A nanobody that is to hold the bacterial protein DndE at the site considered here faces a mostly oily surface with charges scattered through it. The site is built largely from helices, whose exposed valine, leucine, phenylalanine and methionine side chains invite nonpolar contact. Lysine, arginine, glutamate and aspartate side chains lie among them, and a binder must satisfy these or at least avoid offending them. The structures and the binding outcomes described here were all computed, not measured, and any of them could be mistaken.

The target, DNA sulfur modification protein DndE from Gammaproteobacteria: MLPTRGLKLTKETEELLRRLKLKAKVTPNVVSRLAFFKSVESGYRYHDPSIKLDGSLVLDKVTWLGDLTLVIDCTLKMLYPSLDSKELEKAWATHVQHGVKTLRSAKSLVDIV

The starting nanobody: QVQLVESGGGLVQAGGSLRLSCVVSGSSLSNSPMGWYRQAPGKQRELVAAIIGDNLLAYVDSVKGRFTISKDNAKKTVYLQMNSLKPEDTADYFCNLNNLLSLRGFVWGQGTQVTVSS

In silico complex, binder last:
């Protein structure tokens, strides 16, 4: 299970989400959920534990994940059954980062507005 | 407007099988995580299974190996095949779609009752 409190992303991911909010008027939480699922669907997988979760925005699990909390927890447990909560946070943040970089280059976000 | 209609519930003896269907109208199934949830009287609604994209299937431990989620994109239908049913599987079953591209994105069906008798 992801930690219930104190979840954060990388600084780089936070900056990308902030720019997308300004450009496309979508909230970071919504974009992070879309990014997560786009990343897992692509076949990309977490395997680099050196990622640093150095973002300044620290939110509860339910604030980040919203109504997808149970689905995202279940997906992470299925993909990474041996990871503990701290490693799962890294996996989640990795998927968000990967997905945001993919979404930034795609025109699909323009159609949201 | 997105609408979800569940069907296939009913009364079955323990060890039996049921197949639930969820027909989606007003949206594509692509890029929308879909799931089955259940709620027993007096309990919180819990996730049972989810399908993400076409191939990524997730199950809670209590149903793993007994239940199978699948979808048919052409029929806009999501299925839950429930085998080896137990009395503790008795609940209202709800289909859910999360449209990740919409700020209002979380849609539920009306539910279908499954009762497993011992």
């Amino acid at each position: 299970m992801l930690p219930t409190r104190g979840l954060k992303l990388t600084k780089e991911t936070e900056e990308l989400l902030r720019r997308l909010k300004l450009k496309a008027k979508v909230t970071p939480n919504v974009v992070s959920r879309l990014a997560f699922f786009k990343s897992v669907e692509s076949g990309y997988r977490y395997h680099d534990p050196s990622i640093k979760l150095d973002g300044s925005l620290v939110l509860d699990k339910v604030t980040w994940l919203g109504d997808l909390t149970l689905v995202i927890d279940c997906t992470l447990k299925m993909l990474y059954p041996s990871l503990d909560s701290k490693e799962l946070e890294k996996a989640w943040a990795t998927h968000v980062q990967h997905g945001v970089k993919t979404l930034r280059s795609a025109k699909s976000l323009v159609d949201i507005v | 407007q997105v609408q979800l209609v569940e069907s296939g519930g009913g009364l079955v003896q323990a060890g039996g099988s049921l197949r639930l269907s969820c027909v989606v109208s007003g949206s594509s199934l692509s890029n929308s995580p879909m799931g089955w949830y259940r709620q027993a009287p007096g309990k919180q609604r819990e996730l049972v299974a989810a399908i993400i994209g076409d191939n990524l299937l997730a199950y809670v431990d209590s149903v793993k190996g007994r239940f199978t989620i699948s979808k048919d994109n052409a029929k806009k239908t999501v299925y839950l095949q429930m085998n080896s049913l137990k009395p503790e599987d008795t609940a209202d079953y709800f289909c859910n779609l999360n449209n990740l591209l919409s700020l209002r994105g979380f849609v539920w069906g009306q539910g279908t009752q499954v009762t497993v008798s011992s």

Residues are numbered sequentially along each chain as shown. In the starting model, the binder's CDR1 placed Pro33 against target Phe37, while Asn31 hydrogen-bonded to target Lys38. Framework residue Leu47 covered target Leu70, Val71 and Cys74. From CDR2, Ala50, Ile52, Leu56 and Ala58 met the helices around target Val71 and Met78. From CDR3, Leu100, Leu101 and Leu103 reached target Leu34, Ile112 and Val30. This design was the first running best.

The first round tested L101N, a mutation in the binder's CDR3. It was predicted to leave the nanobody a much weaker binder, so the starting design was kept. Leu101 had rested against target Leu34 and Ile112, two nonpolar side chains. Asparagine is similar in size but carries a polar amide. The model could not place the mutated complex dependably, so its contacts cannot say why the predicted loss was so large.

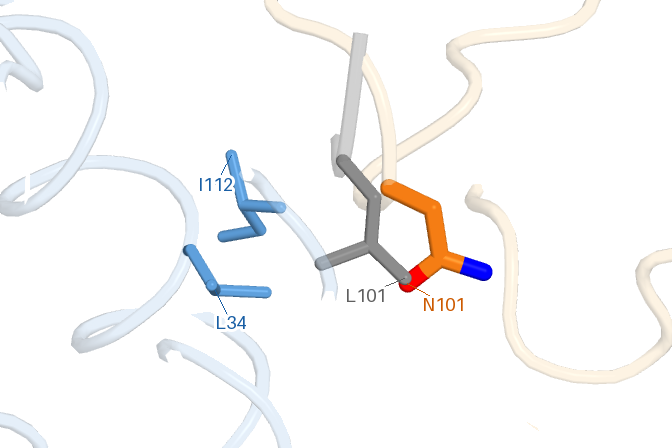
Close-up of L101N laid onto the earlier design's pose, with the old side chain in gray, the new one in orange, and target residues Leu34 and Ile112 in blue. These views use one predicted model apiece and draw its polar contacts as dashes; the discussion ignores those that don't recur across predictions.

The second round turned to the neighboring CDR3 residue with L100R. Binding to the target was modelled for this variant, and the result was a plain loss relative to the running best, which stayed in place. Leu100 had lain against target Arg33 and Leu34. Arg100 kept the contact with Leu34, lost the one with Arg33, and formed a salt bridge with target Glu41. The new ionic contact evidently did not make up for the change, perhaps because a charged side chain suits this largely nonpolar patch less well than leucine does.

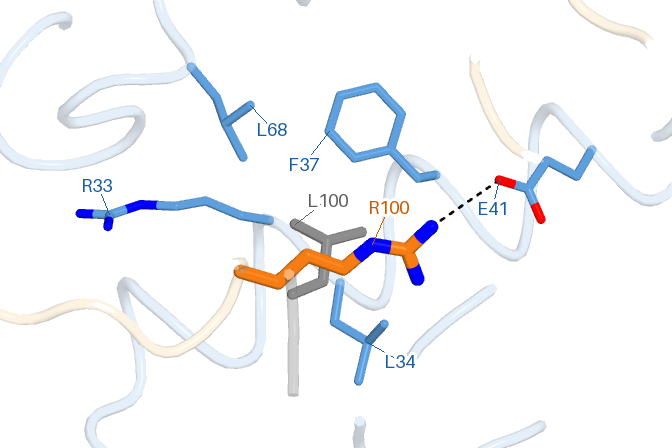
Close-up of L100R with target residues Arg33, Leu34, Phe37, Glu41 and Leu68.

The third round tested A58Y, in CDR2. Predicted binding strength for this variant seemed much lower than for the running best, and the mutation was not carried forward. Ala58 had made a small contact with target Cys74. Tyrosine put a large aromatic ring where there had been only a methyl group, and no dependable arrangement of the complex emerged. Crowding is a plausible reason, though without a trustworthy pose it remains an inference from size alone.

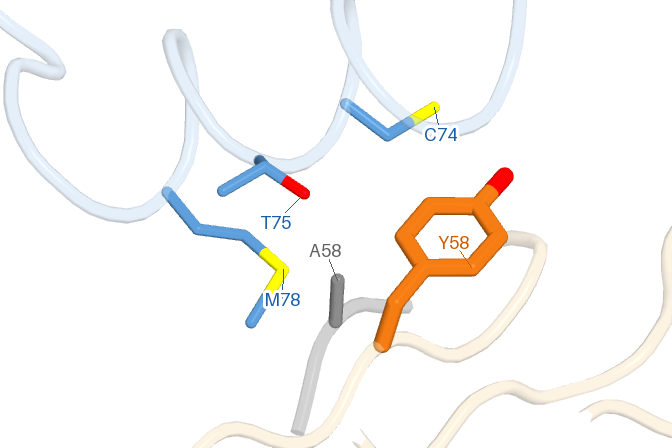
Close-up of A58Y with target residues Cys74, Thr75 and Met78.

The fourth round tested P33V, in CDR1. Its predicted effect was favorable for binding, a plain gain, and the variant became the new running best. Pro33 had touched only target Phe37. Val33 kept that contact and added target Leu68 and Val71. Nearby, binder Tyr37 now met target Leu70 and Ile52 met Val71, while Ala58 lost its contact with Cys74. The likely benefit was broader nonpolar contact from a side chain of modest size.

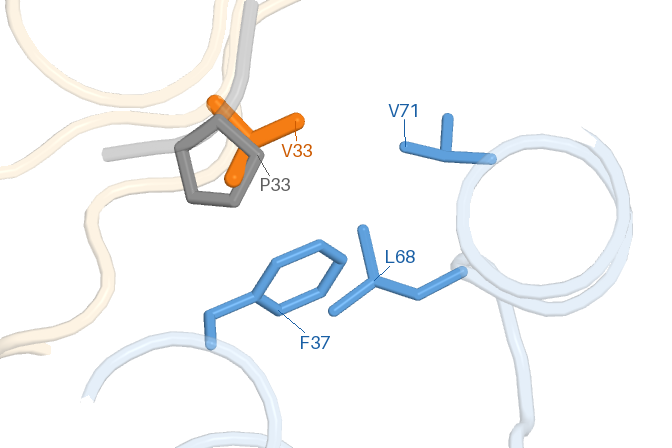
Close-up of P33V with target residues Phe37, Leu68 and Val71.

The fifth round stayed at the same CDR1 position with V33L. Within the binder, this change was predicted to decrease affinity for the target, again by a plain margin, so Val33 was retained. Leu33 still lay against target Phe37 and Val71 but no longer against Leu68. Two neighboring contacts also disappeared: Ile52 with target Val71, and Asn98 with target Leu68. Leucine is just as nonpolar as valine, so the difference probably lay in size and shape, with the longer side chain fitting less well among its neighbors.

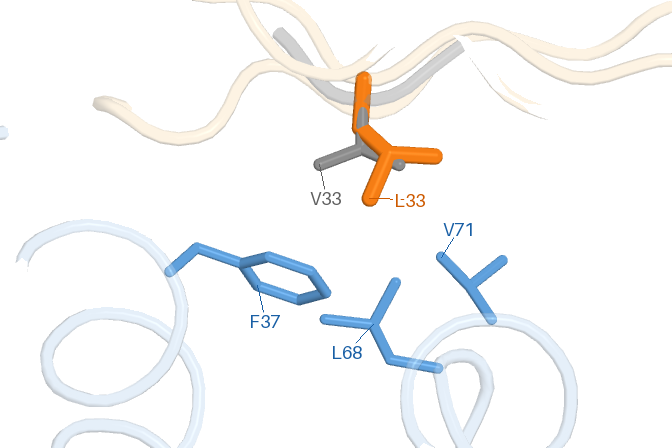
Close-up of V33L with target residues Phe37, Leu68 and Val71.

The sixth round tested G105N, in CDR3. The mutation was predicted to leave the nanobody an equally good binder, and the running best was unchanged. Gly105 had made no lasting contact with the target, and Asn105 made none either. A polar side chain was added, but it found no steady partner, which is consistent with the absence of any clear effect.

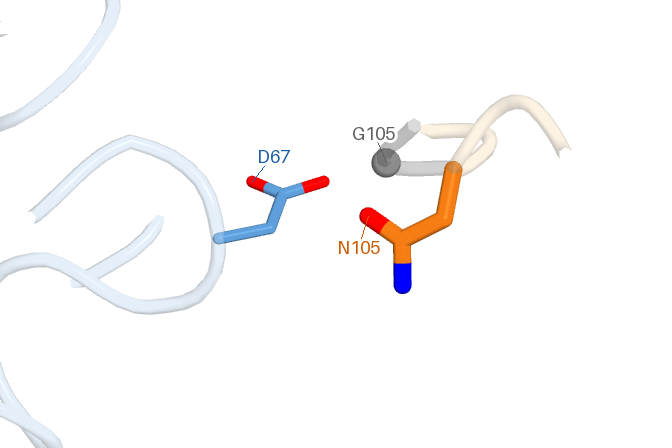
Close-up of G105N with target residue Asp67.

The seventh round tested G53L, at the tip of CDR2. Binding to the target was modelled for this variant, and the result was a large gain over the running best, which it replaced. Gly53 had offered no side chain, only a backbone hydrogen bond to target Glu41. Leu53 lost that bond but lay against target Phe37, Lys38 and Glu41. The backbones of Asp54 and Asn55 now hydrogen-bonded to Glu41 instead, although the negative charge of Asp54 also came close to that of Glu41, which is unlikely to help. Tyr37 gave up its contact with target Leu70. The most probable source of the gain was the new nonpolar side chain, which covered a surface that glycine had left open.

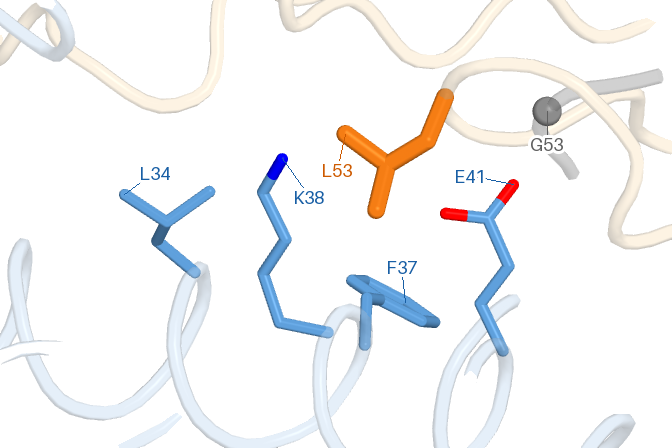
Close-up of G53L with target residues Leu34, Phe37, Lys38 and Glu41.

The eighth round tested L103P, in CDR3. Predicted binding strength seemed level with that of the running best, so Leu103 was kept. The leucine had rested against target Val30, whereas Pro103 only grazed it. Proline is nonpolar too, but smaller, and the weakened contact carried no visible cost. This suggests that the original contact contributed little.

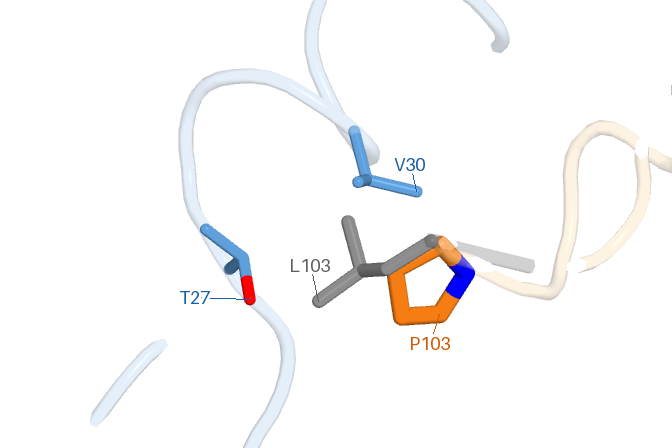
Close-up of L103P with target residues Thr27 and Val30.

The ninth round tested N55S, in CDR2. Its predicted effect was neutral for binding, and Asn55 remained in the running best. The backbone at this position hydrogen-bonded to target Glu41 before and after the mutation. Ser55 added a hydrogen bond from its side chain to the same glutamate. That extra bond brought no predicted gain, possibly because Glu41 was already engaged by the loop's backbone.

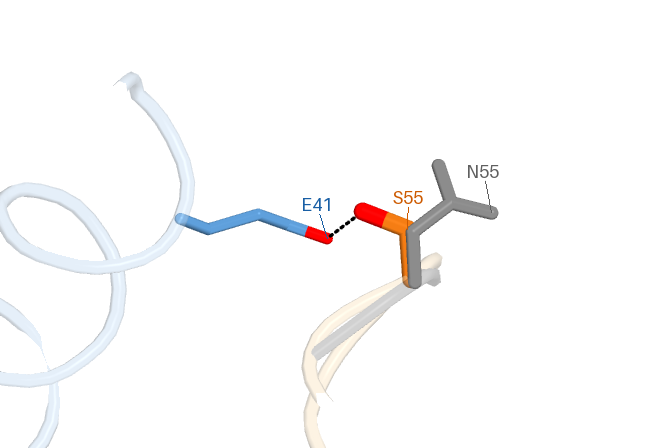
Close-up of N55S with target residue Glu41.

The tenth round returned to a CDR3 position seen earlier, with L101E. Within the binder, this change was not predicted to alter affinity for the target, and the running best stood. In this newer design Leu101 touched target Ile112 but no longer Leu34. Glu101 made no steady contact at all. The contacts do not explain why glutamate was tolerated here when asparagine had looked so damaging in the starting design. The two were tested in different backgrounds, so they cannot be compared directly.

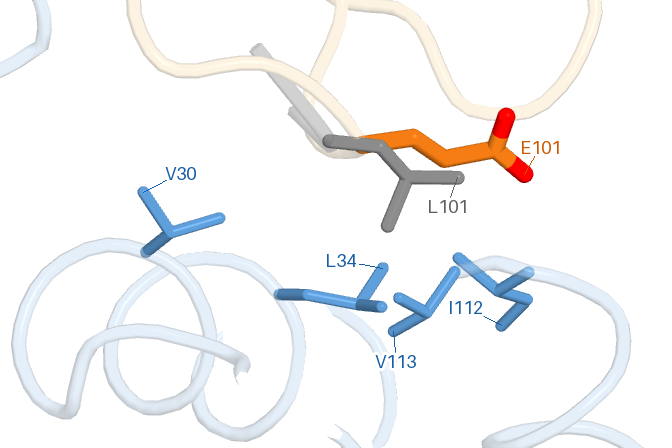
Close-up of L101E with target residues Val30, Leu34, Ile112 and Val113.

The eleventh round tested L57V, in CDR2. The mutation was predicted to leave the nanobody an equally good binder, and Leu57 was kept. Both the leucine and the shorter valine only skimmed target Met78, while neighboring Ala58 picked up a contact with that methionine. A side chain with so slight a role could probably be trimmed without consequence.

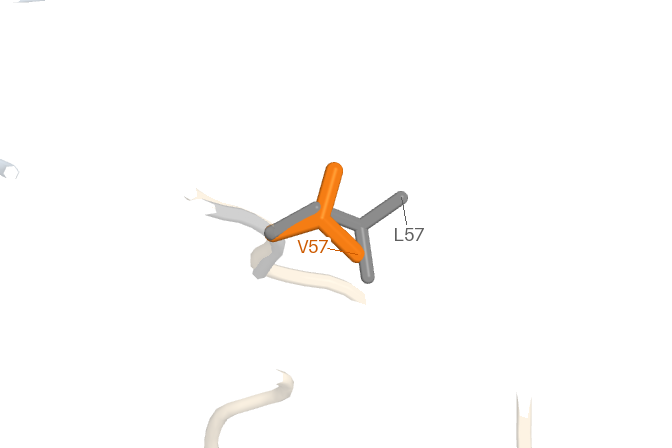
Close-up of L57V, with no target residue close enough to be drawn.

The twelfth round revisited the CDR3 position where arginine had been tried, now with L100Y. Binding to the target was modelled for this variant, and the result was a large loss relative to the running best, which was kept. Leu100 now lay against target Arg33, Leu34 and Phe37. Tyr100 held on to Leu34 and gained Lys38, but lost Arg33 and Phe37. Leu56 gained a contact with target Met78, while the backbone hydrogen bonds from Asp54 and Asn55 to Glu41 vanished. As with arginine, the likeliest reading is that a larger side chain with a polar end fits this spot less well than leucine.

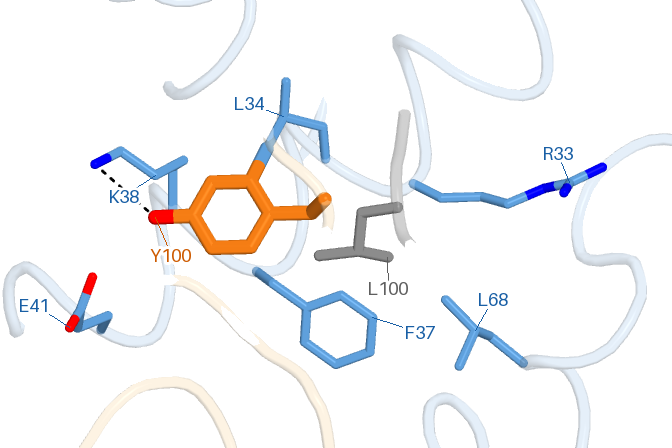
Close-up of L100Y with target residues Arg33, Leu34, Phe37, Lys38, Glu41 and Leu68.

The thirteenth round tested L103F, in CDR3. Predicted binding strength seemed level with that of the running best, and Leu103 stayed. The leucine had met only target Val30. The larger phenylalanine reached Val26 and Thr27 as well, yet the added contact earned no predicted advantage. Proline had also been neutral here, so this position appears to have little influence.

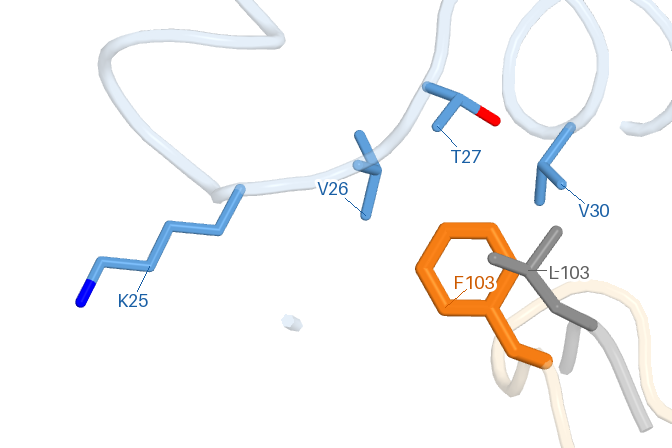
Close-up of L103F with target residues Lys25, Val26, Thr27 and Val30.

The fourteenth round tested L53H, at the tip of CDR2. Its predicted effect was unfavorable for binding, a plain loss, and Leu53 was retained. The leucine had covered target Phe37, Lys38 and Glu41. His53 touched only Glu41, to which it also hydrogen-bonded. The backbone hydrogen bonds from Asp54 and Asn55 to Glu41 were lost, though so was the close approach of like charges between Asp54 and Glu41. The polar ring probably could not replace the nonpolar cover that leucine had given.

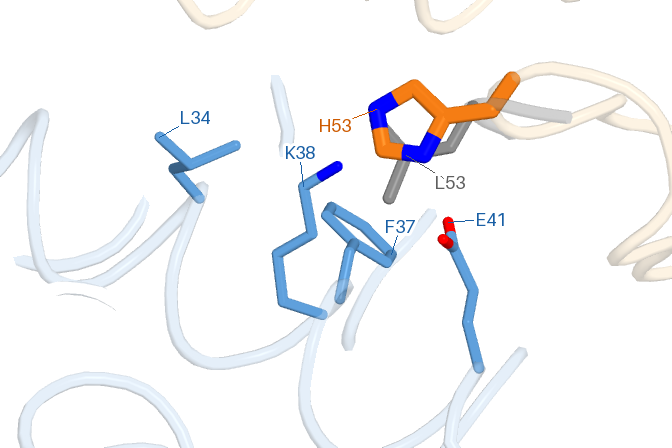
Close-up of L53H with target residues Leu34, Phe37, Lys38 and Glu41.

The fifteenth round tested Y59F, near the end of CDR2. Within the binder, this change was not predicted to alter affinity for the target, and Tyr59 was kept. Tyrosine and phenylalanine differ only by a hydroxyl group, and both merely brushed target Cys74 and Met78. The hydroxyl therefore seems to have had no important role in binding.

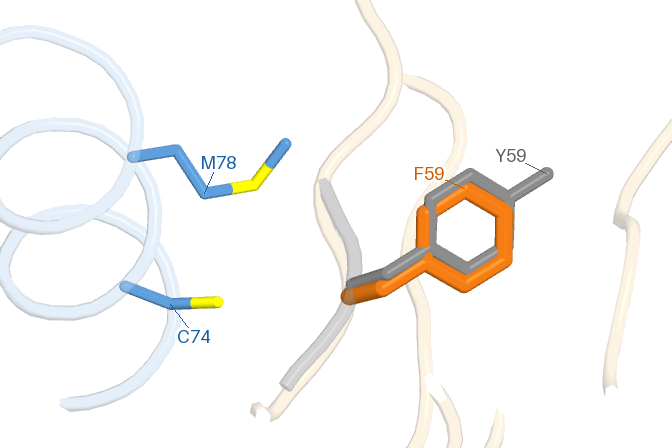
Close-up of Y59F with target residues Cys74 and Met78.

The sixteenth round tested Y59L at the same position. The mutation was predicted to leave the nanobody an equally good binder, and the running best did not change. Leu59 made the same faint contacts with target Cys74 and Met78 as the tyrosine had. Around it, Ala58 met Cys74, Leu103 met Thr27 and Phe106 met Leu68, but these additions brought no predicted gain. Neither the aromatic ring nor the hydroxyl appears to matter much here.

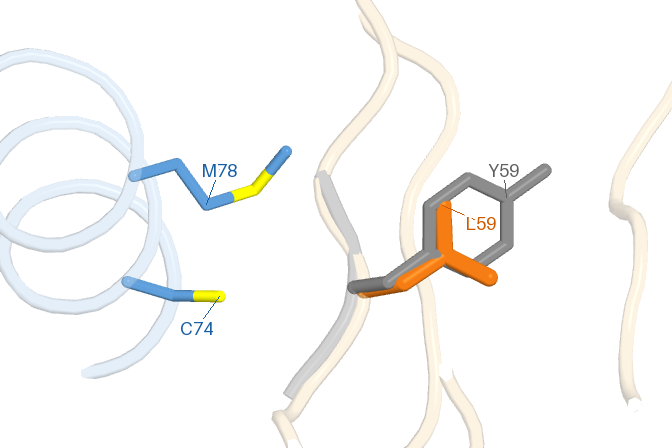
Close-up of Y59L with target residues Cys74 and Met78.

The overall best was therefore the design that carried P33V/G53L, predicted to bind far better than the starting nanobody.

The final nanobody: QVQLVESGGGLVQAGGSLRLSCVVSGSSLSNSVMGWYRQAPGKQRELVAAIILDNLLAYVDSVKGRFTISKDNAKKTVYLQMNSLKPEDTADYFCNLNNLLSLRGFVWGQGTQVTVSS

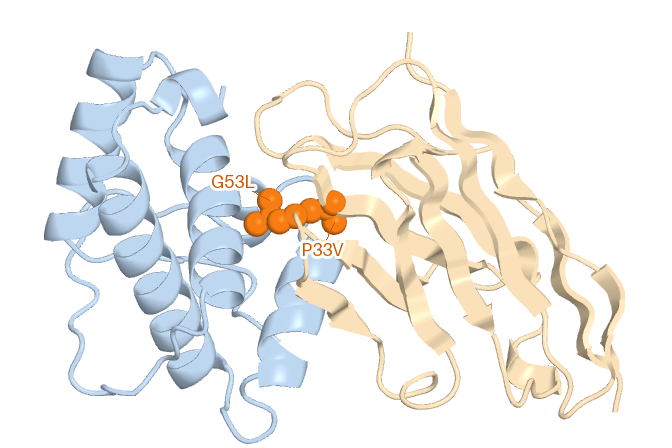
The whole final complex, with the target in pale blue, the binder in pale orange, and the side chains that differ from the start as orange spheres.

What the predictions favor at this site is close nonpolar cover over the helices, centered on target Phe37. Binder position 33 did best with valine, which spanned target Phe37, Leu68 and Val71; proline and leucine both ranked lower. Position 53 called for leucine over target Phe37, Lys38 and Glu41, since glycine left that surface bare and histidine covered less of it. Position 100 also favored leucine, and arginine and tyrosine are best avoided there, even though arginine gained a salt bridge. Position 58 should stay small, as tyrosine was predicted to be very costly.

Position 101 is less certain: asparagine looked harmful in the starting design, yet glutamate was neutral in a later one. Positions 55, 57, 59, 103 and 105 tolerated every mutation tried, which leaves them free to serve other needs. Leu47, Ala50, Ile52 and Leu56 also lay against the target in the final model, but none was varied, so their importance is only suggested by their contacts. For a new binder, the predictions favor filling the oily surface with well-fitted, medium-sized nonpolar side chains, and not counting on a new polar contact with Glu41 to repay the loss of that cover.